# Shaping a nanobody interface against the ribonuclease VapC

The target is the ribonuclease VapC from Caldilineaceae: MGFLIDSAVLIAVERERISLDKITADLTDHPLAMSAITASELLHGVHRAKEAPIRHKRANFVDYLLGLFPVIPVDLEVARIHAVLWAGLAERGEQIGAHDLLIAATARSLNYGVVTFYVREFERIPNLTIYNPAAS

The starting binder is a nanobody of 119 residues: EVQLLESGGGLVQPGGSLRLSCAASGRTDRTLFMAWFRQAPGKERELVSEIIGEGLTNYADSVKGRFTISRDNSKNTLYLQMNSLKPEDTAVYYCNAVIRLGGPWDDYWGQGTLVTVSS

Folding the sequences together gives this model.
Amino acid sequence: MGFLIDSAVLIAVERERISLDKITADLTDHPLAMSAITASELLHGVHRAKEAPIRHKRANFVDYLLGLFPVIPVDLEVARIHAVLWAGLAERGEQIGAHDLLIAATARSLNYGVVTFYVREFERIPNLTIYNPAAS
Amino acid sequence: EVQLLESGGGLVQPGGSLRLSCAASGRTDRTLFMAWFRQAPGKERELVSEIIGEGLTNYADSVKGRFTISRDNSKNTLYLQMNSLKPEDTAVYYCNAVIRLGGPWDDYWGQGTLVTVSS
């Protein structure tokens, strides 16, 4: 099975707070990708950088990631899964962030897990495998 | 808008202790990093300690065993307990957070609190 890496983990890699090499070693033989939502979050962060040197450094890193990992689009199959997950959460009186729900639906459409620091958030999604790179 | 306010700095003798606090005010969605940085005169700002995600902590080698980072989520406050202080710890200490507030992950910085370690 493969894994989608969320933006928080990729930002932690950019800031050299966690090793991308460690993640790939722990997930040897697992394809790694990102959702289009994650790509949007990273690119938005580039455009939000106020100082040009910071913006250029961030842009270079995001461009590197976009070349390294496949970016999975939000298509109709993802939308159908998203709607089912969203309705189920509403019935249980639970909430998850809108972007996180789209990421989870994308992972479910591929039978992929998610690499994230936010285990409690993604645990609300049934049948979703979660890898936390912050766990020992 | 998120604002970070440091407190707890001051003058202390070598071997002494201080506890820094960083109160986050305003609406926060999700926090990736909460961190302490310091900048000594004529030096670049350096990472002292951090909490990543739900609990991974890191420390600069120069402070390991002497400093302890912690977080009180009920008060939305980050702490740095600084023990066995040395003159080399003299710096302005800055609170940093990388937070999502309804949008992208943005950096927020406090204004700093001065720690002076001198006899």

Numbering is sequential along each chain and follows no antibody scheme. The site combines a nonpolar patch, formed by helical A8, I11 and A12 and loop residues I18, F117 and Y118, with basic R15, R17 and R48 and acidic E41, D100 and E121. All three of the nanobody's complementarity-determining regions (CDRs) engage it. Every structure and outcome here is a computed prediction, untested by experiment.

Each mutant is built on and compared with the working design, the best sequence so far.

## G103S/D106S

In CDR3, G103 only grazes target H44, and D106 lightly touches target R48. Replacing both with serine is predicted to be harmful. The mutant has no reliable modelled pose, so its contacts cannot explain the result.

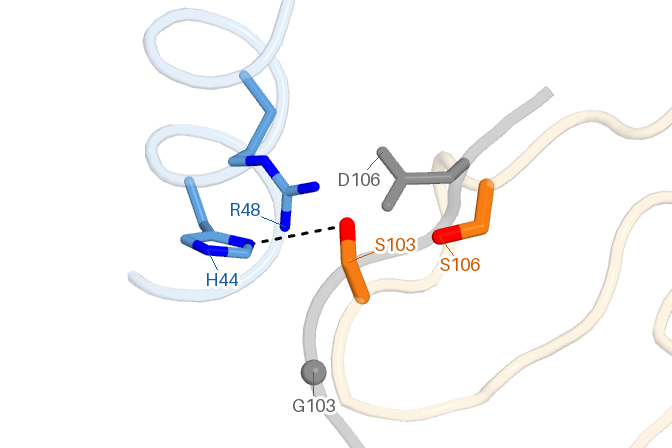
G103S/D106S near target H44 and R48, with old side chains in gray, new ones in orange and target residues in blue. Only one of the repeated predictions is pictured each time, with dashes for its possible hydrogen bonds; the text counts only contacts that most of the models share.

## F33Y/G103V

F33 in CDR1, which rests against target A12 and R17, gains a hydroxyl, while G103 beside target H44 becomes valine. The predicted effect is negative, and the binding geometry is uncertain. Either mutation may add more bulk than its position can accommodate.

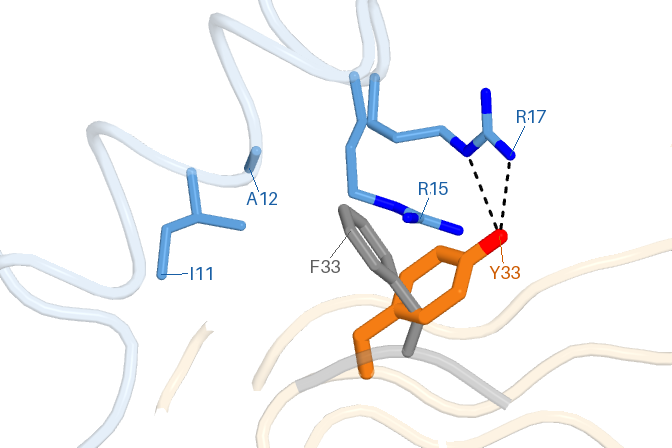
F33Y among target I11, A12, R15 and R17.

## F33Q/I52V

Glutamine replaces the ring lying on target A12 and R17, and I52 in CDR2, which contacts target F117, is shortened. The pair is predicted to impair binding. No dependable pose emerges, but both mutations remove nonpolar surface, a plausible cause.

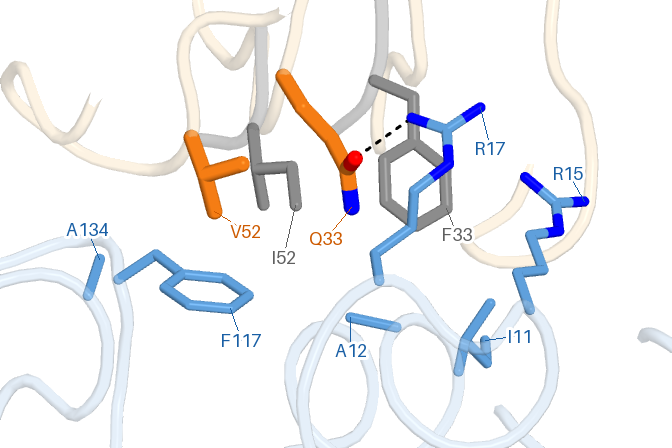
F33Q/I52V with target A12, R17, F117 and their neighbours.

## F33E/L56W

This mutant puts an acid where F33 meets target A12 and R17, and a tryptophan where L56 of CDR2 meets target A134. It is predicted to be deleterious and cannot be placed with confidence. A charge complementary to arginine may be poor compensation for lost ring packing, although the tryptophan could also be responsible.

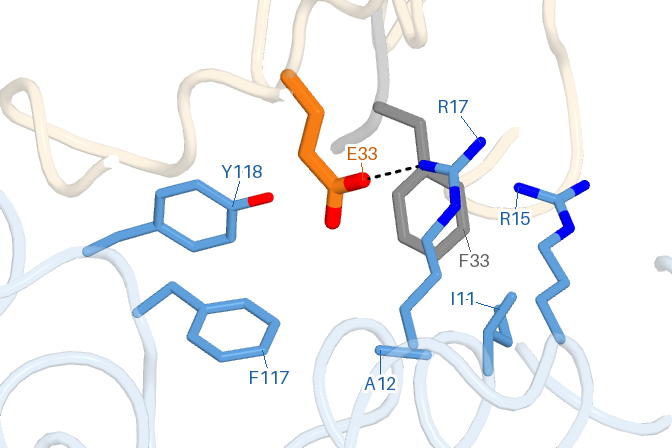
F33E facing target I11, A12, R15, R17, F117 and Y118.

## L32V/R100H

L32 in CDR1 lies against target A8, I11 and F117, and R100 in CDR3 forms salt bridges with target E41 and D100. With valine and histidine in their places, the modelled interface improves, and this mutant becomes the working design.

V32 contacts target A8 and A12, while H100 hydrogen-bonds to target S7 and leans on E41. Binder R30 and G102 gain backbone hydrogen bonds to target Y118 and H44, respectively, and binder F33 loses contact with target A12. The smaller side chains may let the loops settle enough to outweigh the lost salt bridges, but neither mutation can be credited alone.

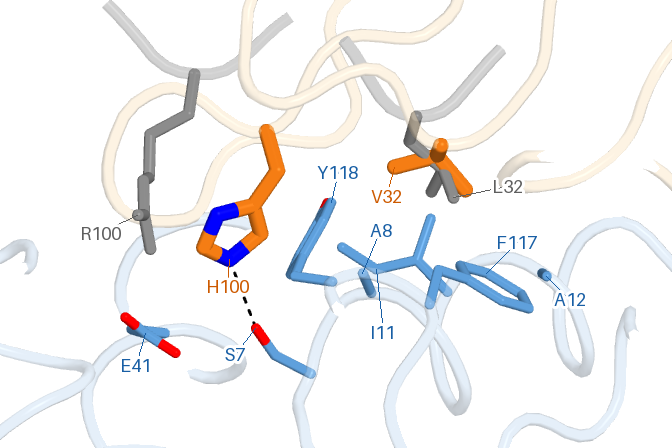
L32V/R100H with target S7, A8, I11, A12, E41, F117 and Y118.

## P104Q/W105F

CDR3 sits differently in the new working design: P104 just brushes target I11, while W105 contacts target I11, L42, G45, R58 and V62 and makes a backbone hydrogen bond to that arginine. Substituting glutamine and phenylalanine is predicted to be strongly beneficial, and both mutations are carried forward.

Q104 lies along target H44 and R48. F105 settles against target S7, A8 and I11, with a backbone hydrogen bond to R48. Binder V32 picks up target F117, binder F33 recovers target A12, and H100 trades its hydrogen bond to target S7 for one to Y118. Binder R30 loses its backbone bond to target Y118, and F33 leaves target R15. The smaller ring and the release of proline's constraint may together let the binder fit the nonpolar patch more closely.

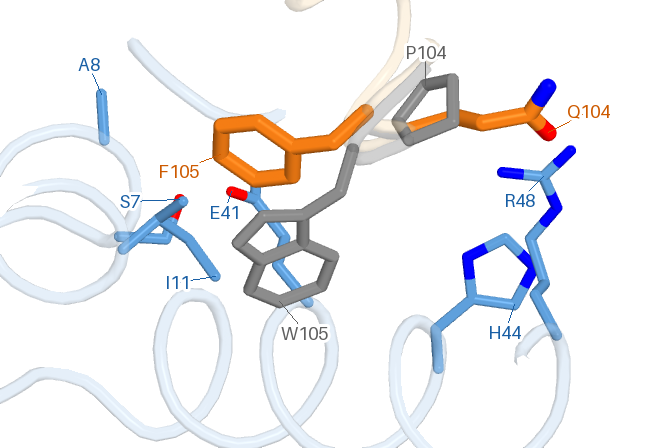
P104Q/W105F near target S7, A8, I11, H44 and R48, with the old binder laid onto the new pose.

## F33Y/I52K

F33 contacts target A12 and R17, and I52 now touches target R17, I18 and F117. Tyrosine and lysine here are predicted to be very harmful, leaving no trustworthy pose. Lysine would bring positive charge beside an arginine and two nonpolar residues, but tyrosine has already appeared in an unfavorable pair and may share the blame.

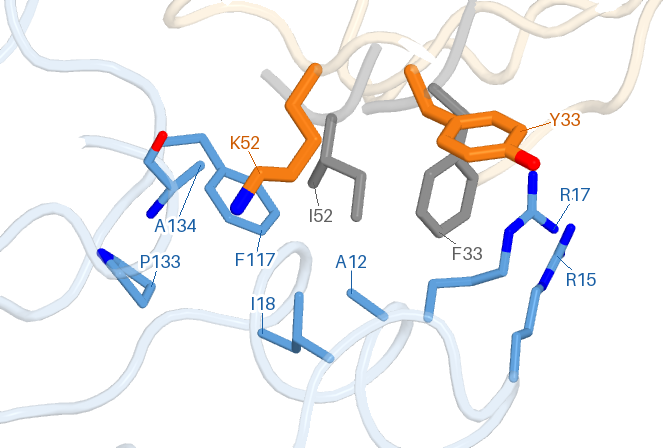
F33Y/I52K laid onto the earlier design's pose, near target A12, R17, I18 and F117.

## G103T/D107R

G103, in faint contact with target E41, H44 and H99, becomes threonine, and D107, the CDR3 salt-bridge partner of target R15, becomes arginine. The predicted effect is strongly negative. The pose is unresolved, but the charge reversal probably turns attraction into repulsion, and threonine may also strain the loop.

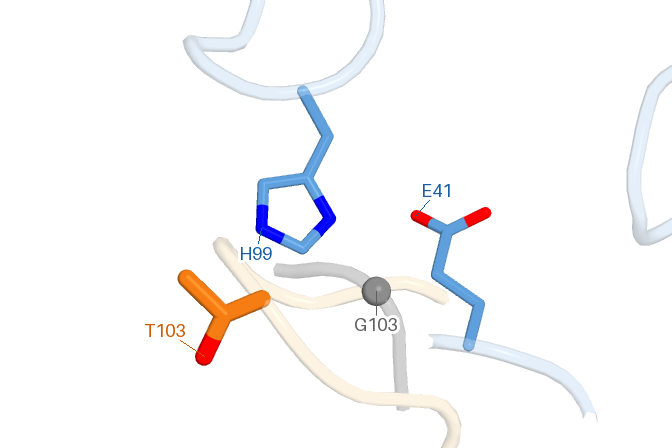
G103T beside target E41 and H99.

## E50I/N58E

Both CDR2 positions face target R17: E50 forms a salt bridge with it, and binder N58 scarcely reaches it. When these mutations move the acid from position 50 to 58, the modelled interface deteriorates sharply.

I50 still rests on the arginine, but E58 remains peripheral and supplies no replacement bridge. Binder H100 also loses hydrogen bonds to target E41 and Y118. The charge apparently needs precise placement to be useful.

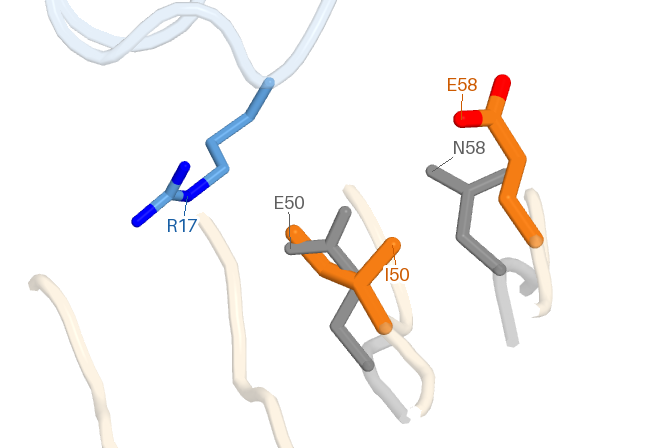
E50I/N58E around target R17.

## G53E/G102F

Two glycines receive large side chains: G53 in CDR2, which skims target F117, and G102 in CDR3, which skims target H99. This is predicted to impair binding severely, and no credible pose is found. A glycine with little contact may still be needed for its small size or backbone flexibility.

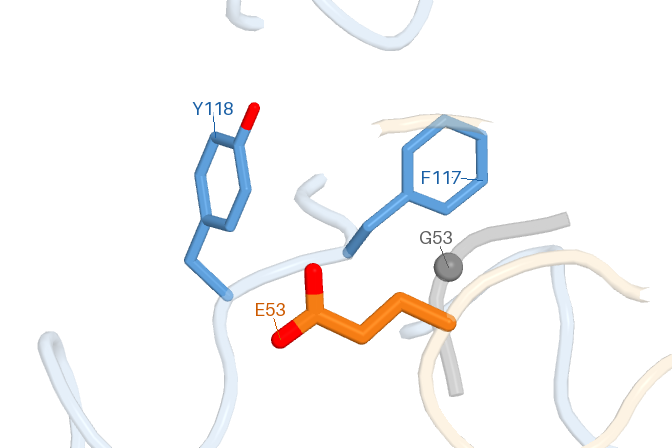
G53E next to target F117 and Y118.

## T31I/D107N

T31 in CDR1 makes marginal contact with target Y118, while D107 pairs with target R15. Their replacement by isoleucine and asparagine is predicted to be highly deleterious. The new contacts are uncertain, but asparagine keeps roughly aspartate's shape without its charge. Together with D107R, this suggests that the salt bridge matters, though neither mutation is tested alone.

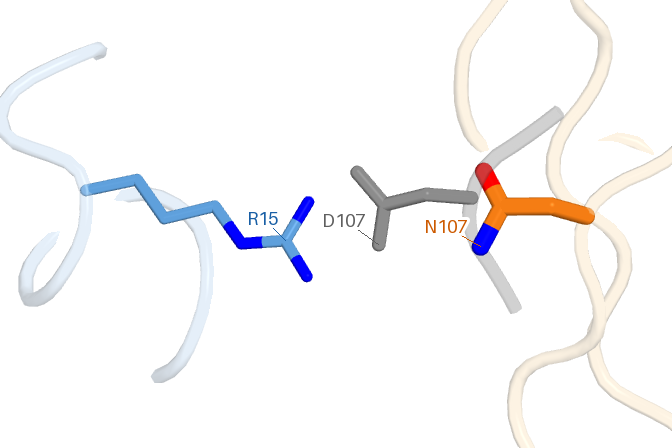
D107N opposite target R15.

## R30G/I52V

R30 in CDR1 forms salt bridges with target D100 and E121 and lies against Y118, while I52 spans target R17, I18 and F117. Trimming both side chains is predicted to be harmful.

G30 retains only a trace of contact with target Y118, V52 keeps only target F117, and binder L56 loses its backbone hydrogen bond with target A134. Lost charge pairing and thinner packing are both plausible contributors.

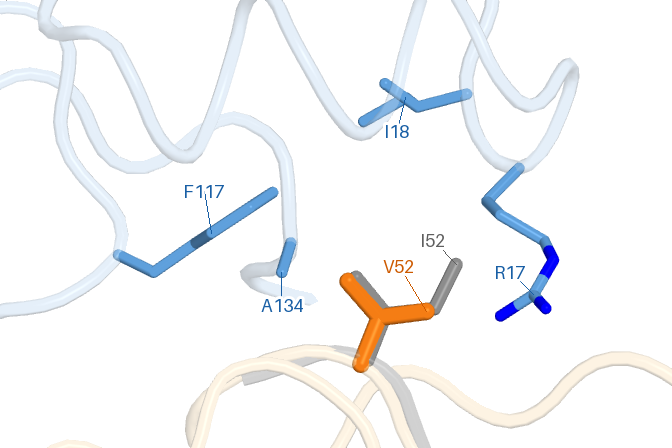
I52V with target R17, I18, F117 and A134.

## E54S/F105Y

E54 in CDR2 has no consistent target partner, whereas F105 sits on target S7, A8 and I11. Introducing serine and tyrosine makes the modelled interface deteriorate markedly.

S54 gains a hydrogen bond to target N132, but Y105 shifts to target I11, G45 and R58, much like the tryptophan that F105 replaced. Binder H100 loses target Y118, and Q104 loses target R48. The hydroxyl may be a poor fit where phenylalanine sits, although an effect of E54S cannot be excluded.

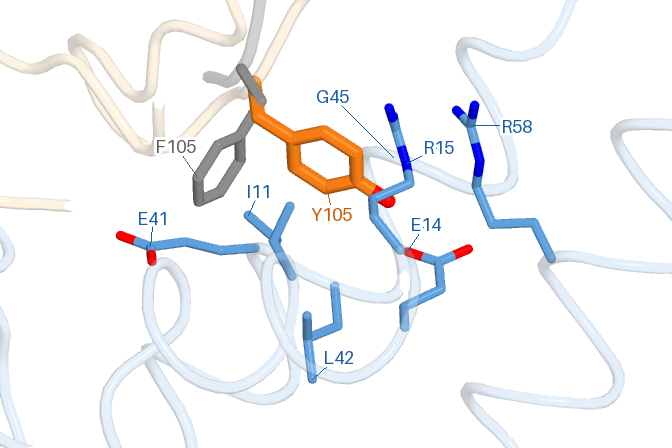
F105Y among target I11, L42, G45, R58 and nearby residues.

## G53S/G103M

Serine replaces the glycine bordering target F117, and methionine the one bordering target E41, H44 and H99. The predicted effect is large and negative, with no well-defined pose. Every mutant with a side chain at position 103 has fared worse, which suggests a need for glycine, though each carries a second mutation.

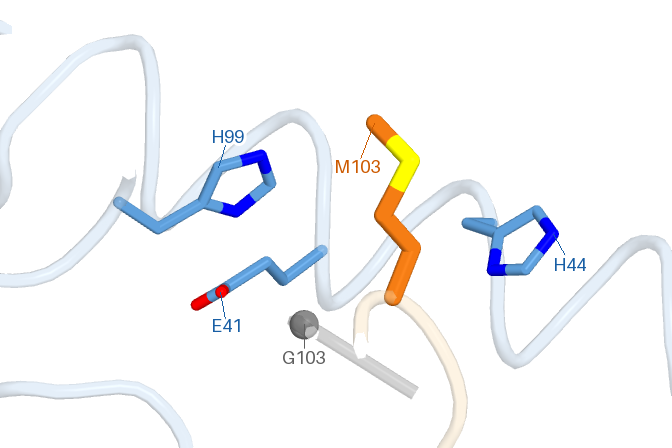
G103M near target E41, H44 and H99.

## V32R/G53Y

V32, resting on target A8 and F117, becomes arginine, and G53, at the edge of that same F117, becomes tyrosine. The combination is predicted to be strongly deleterious. Its pose is unreliable, but charge on the nonpolar patch and crowding around the target ring are reasonable explanations.

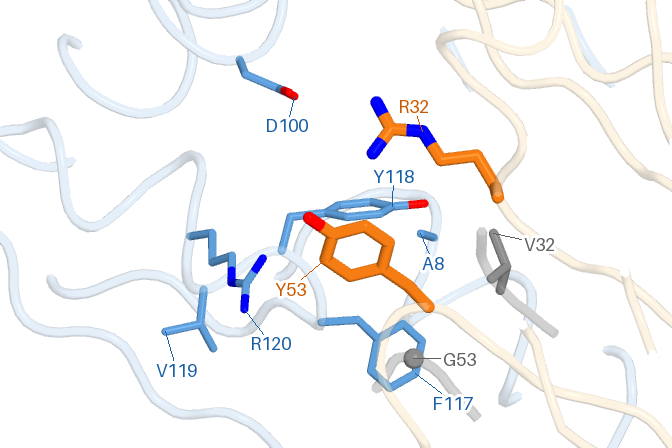
V32R/G53Y with target A8, D100, F117, Y118, V119 and R120.

## The final design and its site

The best design overall carries L32V/R100H/P104Q/W105F. It has a confidently modelled interface and is predicted to bind far better than the starting nanobody.

Its sequence is: EVQLLESGGGLVQPGGSLRLSCAASGRTDRTVFMAWFRQAPGKERELVSEIIGEGLTNYADSVKGRFTISRDNSKNTLYLQMNSLKPEDTAVYYCNAVIHLGGQFDDYWGQGTLVTVSS

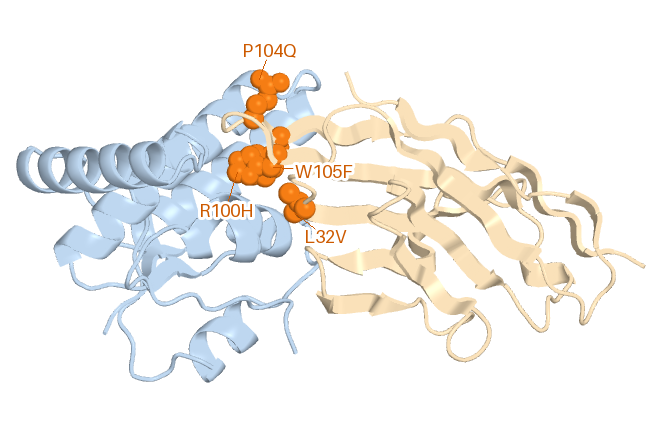
The whole final complex, with the target in pale blue, the binder in pale orange and the L32V/R100H/P104Q/W105F side chains as orange spheres.

The predictions favor nonpolar side chains of well-matched size over the target's A8, I11, A12, I18 and F117: valine at binder position 32, isoleucine at 52, and phenylalanine at 33 and 105. Binder L56 adds packing and a backbone hydrogen bond at target A134. Polar residues suit the CDR3 contacts nearby, where H100 hydrogen-bonds to target E41 and Y118, and Q104 lies on target H44 and R48.

They also favor well-placed opposite charges, with binder R30 facing target D100 and E121, and binder E50, D106 and D107 facing target R17, R48 and R15, respectively. Because all mutations come in pairs, individual preferences remain inferences. Within that limit, the models argue against removing or relocating these charges, putting polar groups on the nonpolar contact residues, and adding side chains to binder glycines 53, 102 and 103.